# A nanobody interface on a YokE-like PH domain

The surface covered by the binder is a largely helical face of a YokE-like PH domain-containing protein from Leptospira, bordered by a short stretch of strand. It mixes aromatic and aliphatic side chains with polar groups and accessible backbone. The binder is a nanobody of 118 residues. None of its variants has been made or assayed, so all structures and outcomes are computed.

Target sequence: MNHSIEESARKRIEREAKSLIKYGYGTVCSEKENELGLCLFHYKQKDKSLYLRTRGLEWGSEKVFFKEIEKVGFASLKEITLLGAKAARKEMDIELSMQNGNRIKLTFPFPVFSILATLLHQLAELSKSSPENHK

Starting nanobody: QVQLQESGGGLVQAGGSLRLSCAASGYDFSLMIFGWYRQAPGKEREFVAAIDWGGDTTYADSVKGRFTISRDNAKNTVYLQMNSLKPEDTAVYYCAAFRLGFGLLDYWGQGTQVTVSS

In silico complex, binder last:
Amino acid sequence: MNHSIEESARKRIEREAKSLIKYGYGTVCSEKENELGLCLFHYKQKDKSLYLRTRGLEWGSEKVFFKEIEKVGFASLKEITLLGAKAARKEMDIELSMQNGNRIKLTFPFPVFSILATLLHQLAELSKSSPENHK
Amino acid sequence: QVQLQESGGGLVQAGGSLRLSCAASGYDFSLMIFGWYRQAPGKEREFVAAIDWGGDTTYADSVKGRFTISRDNAKNTVYLQMNSLKPEDTAVYYCAAFRLGFGLLDYWGQGTQVTVSS
């Protein structure tokens, strides 16, 4: 069960990472496996790095398990719905609402923001659909 | 291809209520952001309300406290509950869906007429 979820997560991350890398955003990750799993994708945004792994992500010094994400949201929902095709030059914030009540903000240029927000939403939902406990 | 079909419009007296529905198909509903917009004759289309995949909402100031957007992922349907209606709410109401890709992809219904008589 957890292996099947992690394998599904890996396939989704690899697919989106390939797309992002093809368009000049980020690289395949060479970092060693840690408690968040295999490293699949690295993107440096200014002075912080995003690492996507099979069970979670790192953003700067923050470590986040997908199963701990309560919700993936946006700082400006109205702005997103008004921008349409004109969004390409903006940096946008993904807001992770954690199950413990904490909030984590990740900031990316719109194409990276757009793909990652959708991917993180899917991974958080996938991790919550398992009937097994994660301990 | 995403398809959106609005329903529930009609004629209602001022102070009344109406519920609009928007049925969506052709893509994973759970990955979409939805909005309601309206256009009165001779005016530009204006934002009414939006809801994201997690259920967070935002509203135009002119409808806040009177209108409620909601979504039912099991029925692939978005709703706009309109209460305390005023003649100035008279417009064609459009459902819109937004898909995040490299750009923002938007899809629109054909609209449903709401007429509020005094």

Residues are numbered sequentially along each chain, without an antibody numbering scheme. Initially, the binder's CDR1 and CDR2 loops gather around target Phe74, Leu77 and His121, CDR3 reaches target Tyr23 and Ser114, and the framework meets target Lys78 and Thr81. Each round applies one or two swaps to the running best and is judged against it.

## The surface around target Phe74 and Ser114

In round 1, if Leu31 to Gln and Asp52 to Val are made together in the binder, predicted binding falls sharply. Originally, Leu31 rests against target Gln122, and Asp52 against target Phe74 and Leu77. The variant has no reliable bound arrangement, so its contacts cannot be read and neither swap can be singled out. The starting design remains the running best.

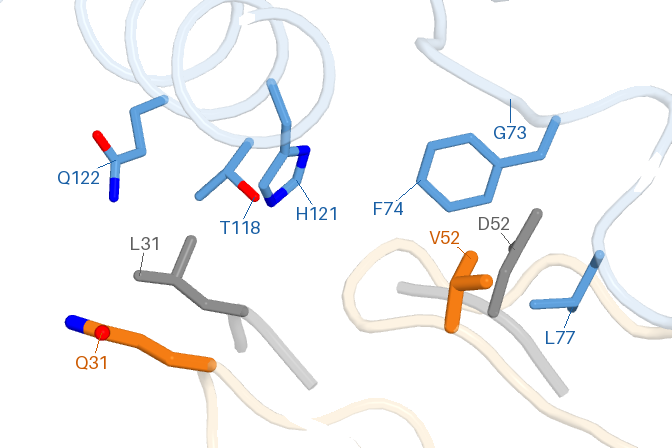
Leu31 to Gln and Asp52 to Val near target Phe74, Leu77 and Gln122, with old side chains in gray, new ones in orange and target residues in blue. Here and below, any dashes link polar atoms that lie close in one sampled model; the text goes by what most predictions agree on, which may be fewer bonds.

For round 2, our model suggests that Trp53 to Leu with Phe102 to Leu hinders recognition of the target. Binder Trp53 lies against target Phe74, Ala117, Thr118 and His121 and hydrogen-bonds to the backbone of Val72; leucine gives up that bond and the Ala117 contact. Binder Leu102 keeps target Tyr23 and Ile115 but loses Tyr25 and Pro111. Both smaller side chains cover less surface, a plausible reason for the decline, and both are discarded.

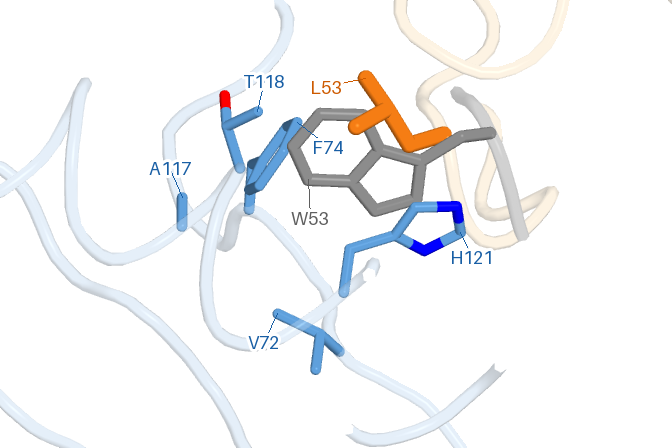
Trp53 to Leu, with target Val72, Phe74, Ala117, Thr118 and His121.

Following Gly101 to Ala in round 3, the complex is predicted to be more stable. The glycine's backbone hydrogen-bonds to target Ser114, whereas the alanine only grazes it. However, the backbones of binder Phe102 and Gly103 now both bond to Ser114, and binder Leu100 gains contact with target Phe113. Alanine allows fewer backbone conformations than glycine and may settle CDR3 into a shape that suits this helix. Ala101 joins the running best.

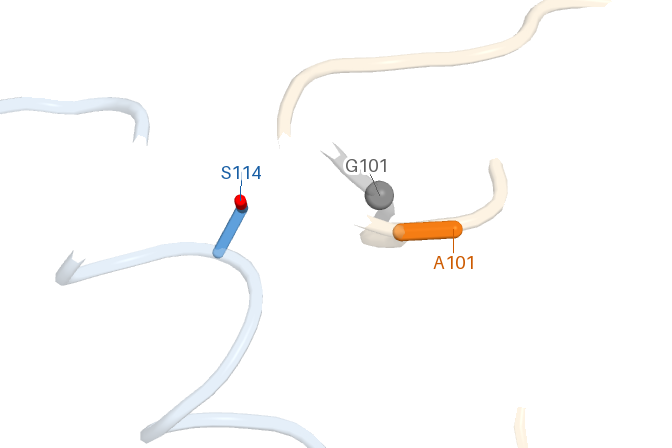
Gly101 to Ala beside target Ser114.

If Trp53 to Phe is made in round 4, predicted binding goes down. Phenylalanine touches the same four target side chains as tryptophan but has no ring NH to donate to the backbone of target Val72. Hydrogen bonds from binder Tyr37 to target Thr81 and from binder Leu100 to target Thr118 also disappear. An aromatic ring alone seems insufficient here, and Trp53 stays.

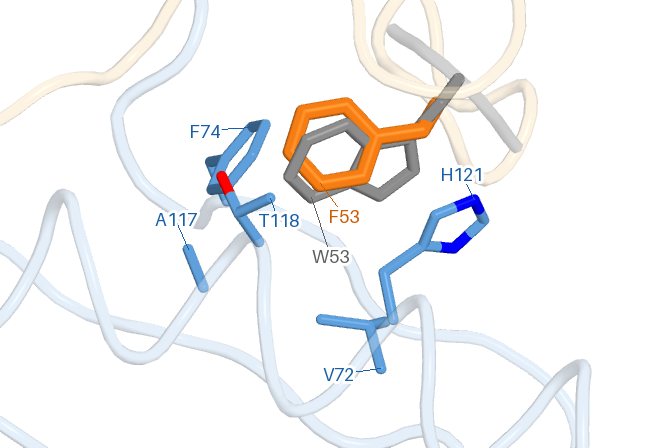
Trp53 to Phe among target Val72, Phe74, Thr118 and His121.

## The edges of the binding site

In round 5, our model suggests that Leu31 to Ile has little effect on recognition. Isoleucine preserves the contact with target Gln122 and adds Thr118 and His121, while binder Tyr37 loses a hydrogen bond to target Thr81. Either aliphatic shape appears acceptable at this edge, and the running best keeps Leu31.

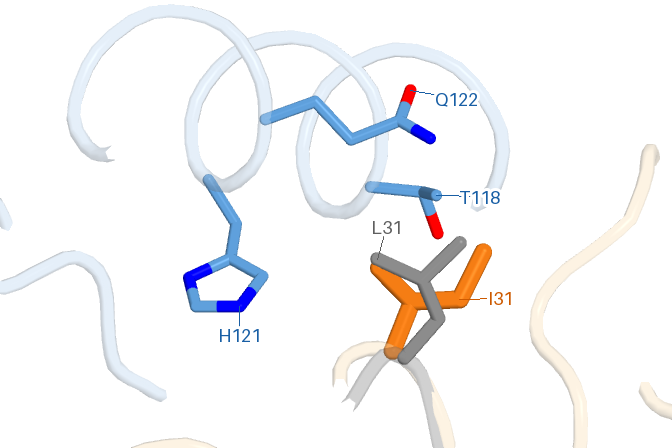
Leu31 to Ile, with target Thr118, His121 and Gln122.

Following Thr57 to Ser and Phe102 to Trp in round 6, the modelled complex is about as stable as before. Binder position 57 only brushes target Leu77 with either residue. Binder Trp102 retains the phenylalanine's contacts with target Leu20, Tyr23, Tyr25, Pro111 and Ile115, and also touches and hydrogen-bonds to Ser19. The patch evidently has room for a larger ring, but the pair brings no clear benefit and is not retained.

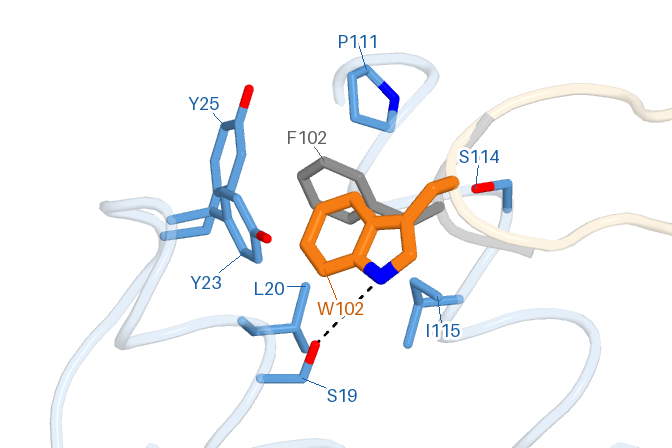
Phe102 to Trp against target Ser19, Leu20, Tyr23, Tyr25, Pro111 and Ile115.

If Gly54 to Trp is made in round 7, binding is expected to weaken. Where glycine scarcely reaches target Lys71, tryptophan spreads over Lys71, Val72, His121 and Glu125 and hydrogen-bonds to the Val72 backbone. Binder Asp56 stops packing against target Lys71. The added contacts do not explain the decline, although a bulky ring may be awkward among these mostly polar neighbors. The swap is dropped.

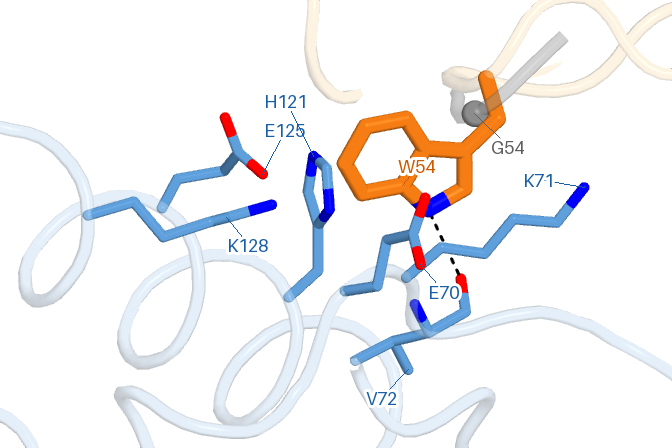
Gly54 to Trp near target Lys71, Val72, His121 and Glu125.

For round 8, our model suggests that Gly54 to Asn enhances recognition. Asparagine also lies against target Lys71 and bonds to the Val72 backbone, and it too costs binder Asp56 its packing on Lys71. A backbone bond from binder Ser30 to target His121 is lost as well. Since both replacements at position 54 reach Val72, the advantage probably lies in doing so with a compact, polar side chain. Asn54 is carried forward.

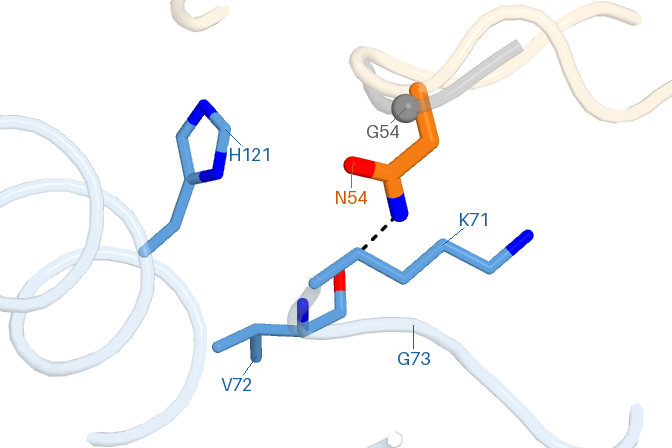
Gly54 to Asn beside target Lys71, Val72 and Gly73.

## The hydrophobic patches

Following Ile33 to Leu and Asn54 to Gly in round 9, the complex is predicted to be less stable. Binder Ile33 touches target Phe74 and Leu77 in the running best, but leucine reaches only Phe74. Restoring glycine removes the packing on target Lys71 and the bond to Val72, undoing the previous round. Neither swap is kept.

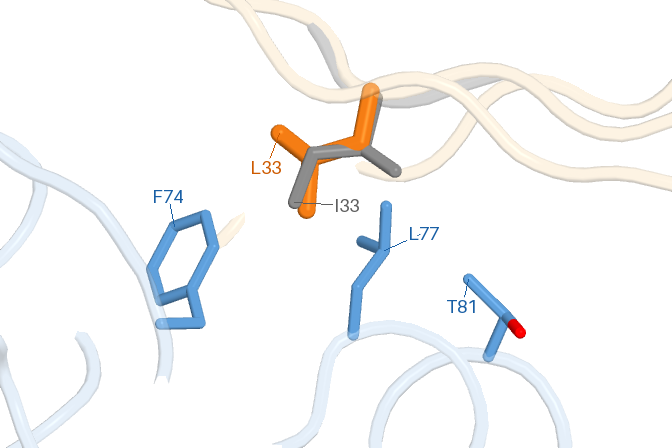
Ile33 to Leu, with target Phe74, Leu77 and Thr81.

If Ile33 to Leu is made alone in round 10, predicted binding stays about level. The contact with target Leu77 is again lost while that with Phe74 survives, so the former seems dispensable. This points to the removal of binder Asn54 as the main cause of the decline in round 9. Ile33 remains in place.

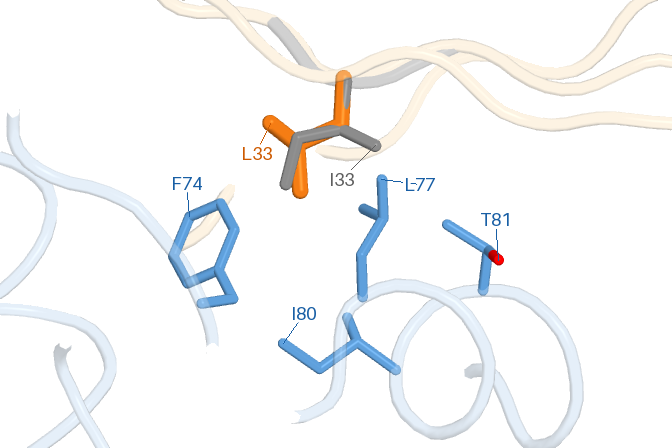
Ile33 to Leu near target Phe74, Leu77, Ile80 and Thr81.

In round 11, our model suggests that Trp53 to Phe with Phe102 to Ile severely hinders recognition. Binder Phe53 loses the bond to target Val72 and now touches only Phe74 and His121. Binder Ile102 keeps target Tyr23 and Pro111 but loses Tyr25, Ile115 and the backbone bond to Ser114. Phe53 alone was less damaging in round 4, so the β-branched isoleucine may add to the cost, although the two backgrounds differ. Both swaps are discarded.

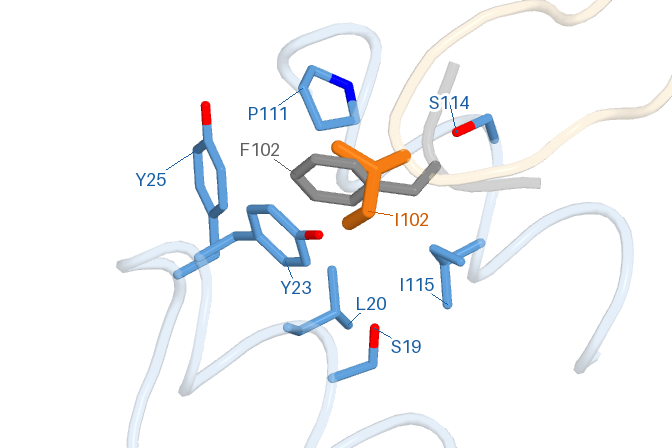
Phe102 to Ile, with target Tyr23, Tyr25, Pro111, Ser114 and Ile115.

Following Ile33 to Thr in round 12, the modelled complex is far less stable. Threonine makes only glancing contact with target Phe74, Leu77 and Thr81, and binder Tyr37 loses a hydrogen bond to Thr81. That bond also vanishes in round 5 without evident harm, so the likelier cause is a smaller, polar side chain beside Phe74, which both isoleucine and leucine cover. The running best is unchanged.

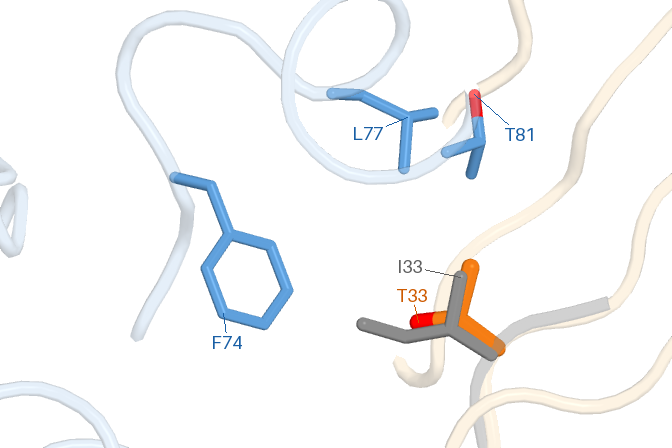
Ile33 to Thr facing target Phe74, Leu77 and Thr81.

## CDR3 and the flanking contacts

If Phe102 to Met and Leu104 to Arg are made in round 13, predicted binding goes up. Binder Met102 trades target Tyr25 and the Ser114 backbone bond for contacts with Ser19 and Leu20, keeping Tyr23, Pro111 and Ile115. Binder Arg104 touches target Phe110, as leucine did, and adds hydrogen bonds to the backbone of Ile80 and Leu82. Its long side chain ends in donors well suited to carbonyls at a helix end. Binder Tyr37 and Arg45 also come to rest against target Leu83. Both swaps enter the running best, with their separate shares unresolved.

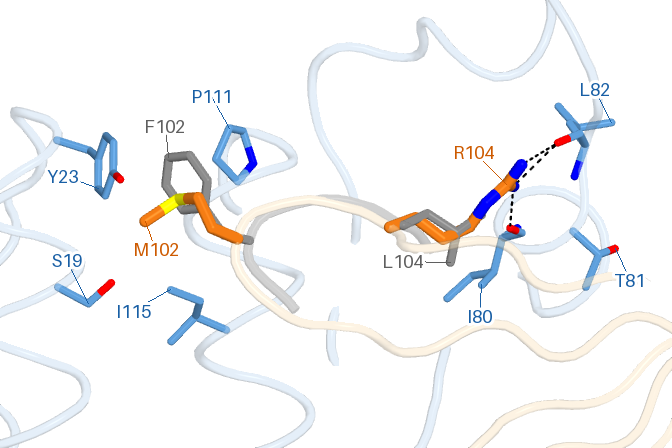
Phe102 to Met and Leu104 to Arg, with target Ser19, Tyr23, Ile80, Leu82, Pro111 and Ile115.

For round 14, our model suggests that Leu100 to Trp hinders recognition. Leucine touches target Phe74 and Ser114, and its backbone bonds to Thr118. Tryptophan keeps Ser114 but otherwise shifts to Ile80, Phe110 and Phe113, while binder Ala101 loses the backbone bonds it has by now formed with target Ser114 and Ile115. Although new bonds appear elsewhere, the large ring seems to disturb the seating of CDR3. Leu100 stays.

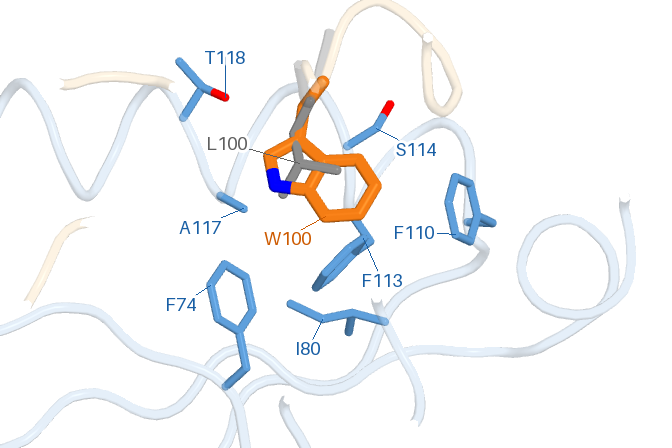
Leu100 to Trp among target Phe74, Ile80, Phe110, Phe113 and Ser114.

Following Tyr59 to Asp and Met102 to Phe in round 15, the complex is predicted to be about equally stable. Binder Tyr59 makes a backbone bond to target Lys78, whereas aspartate has no persistent contact. Binder Phe102 regains target Tyr25 and the Ser114 bond but gives up Ser19 and Leu20. The result hints that Arg104 matters more than Met102 in round 13, though the accompanying swap leaves this uncertain. Neither change is adopted.

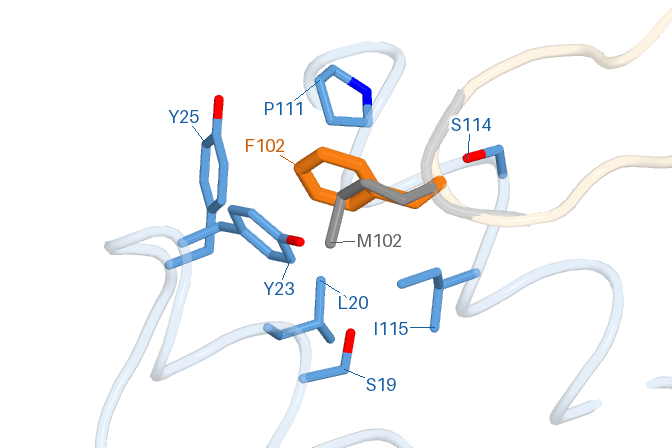
Met102 to Phe, with target Ser19, Leu20, Tyr23, Tyr25 and Ser114.

## What the target asks of a binder

The best design overall comes from round 13 and carries Gly54 to Asn, Gly101 to Ala, Phe102 to Met and Leu104 to Arg. It is predicted to bind far better than the starting nanobody, with a confidently modelled interface.

Final nanobody: QVQLQESGGGLVQAGGSLRLSCAASGYDFSLMIFGWYRQAPGKEREFVAAIDWNGDTTYADSVKGRFTISRDNAKNTVYLQMNSLKPEDTAVYYCAAFRLAMGRLDYWGQGTQVTVSS

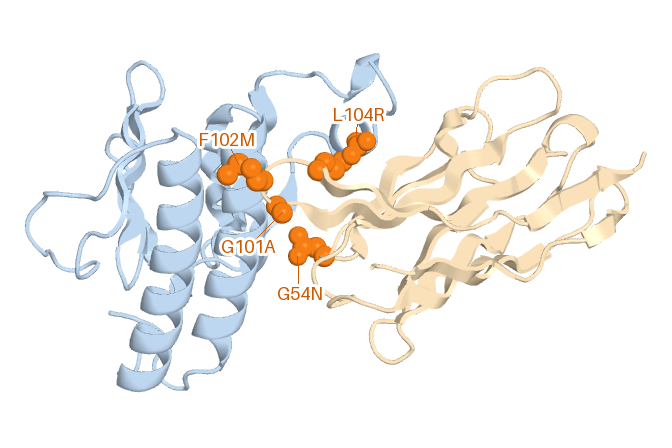
The final complex, with the target in pale blue, the binder in pale orange and the side chains that differ from the start as orange spheres.

The predictions favor hydrophobic cover for target Phe74, with isoleucine or leucine at binder position 33 and leucine at 100. Along the adjoining strand, they favor hydrogen bonds to the backbone of target Val72 from tryptophan at binder position 53 and a compact asparagine at 54.

In CDR3, they favor alanine over glycine at 101, apparently to hold the backbone against target Ser114. Methionine, phenylalanine and tryptophan at binder position 102 all appear compatible with the patch around target Tyr23, Pro111 and Ile115. Arginine at 104, tried only alongside Met102, reaches the backbone of target Ile80 and Leu82.

The predictions disfavor threonine at binder position 33, replacing Trp53 with phenylalanine or leucine, and tryptophan at 54 or 100, even where it touches more of the target. Leucine or isoleucine at 102, and Gln31 with Val52, also warrant caution, although each appears only in a double swap.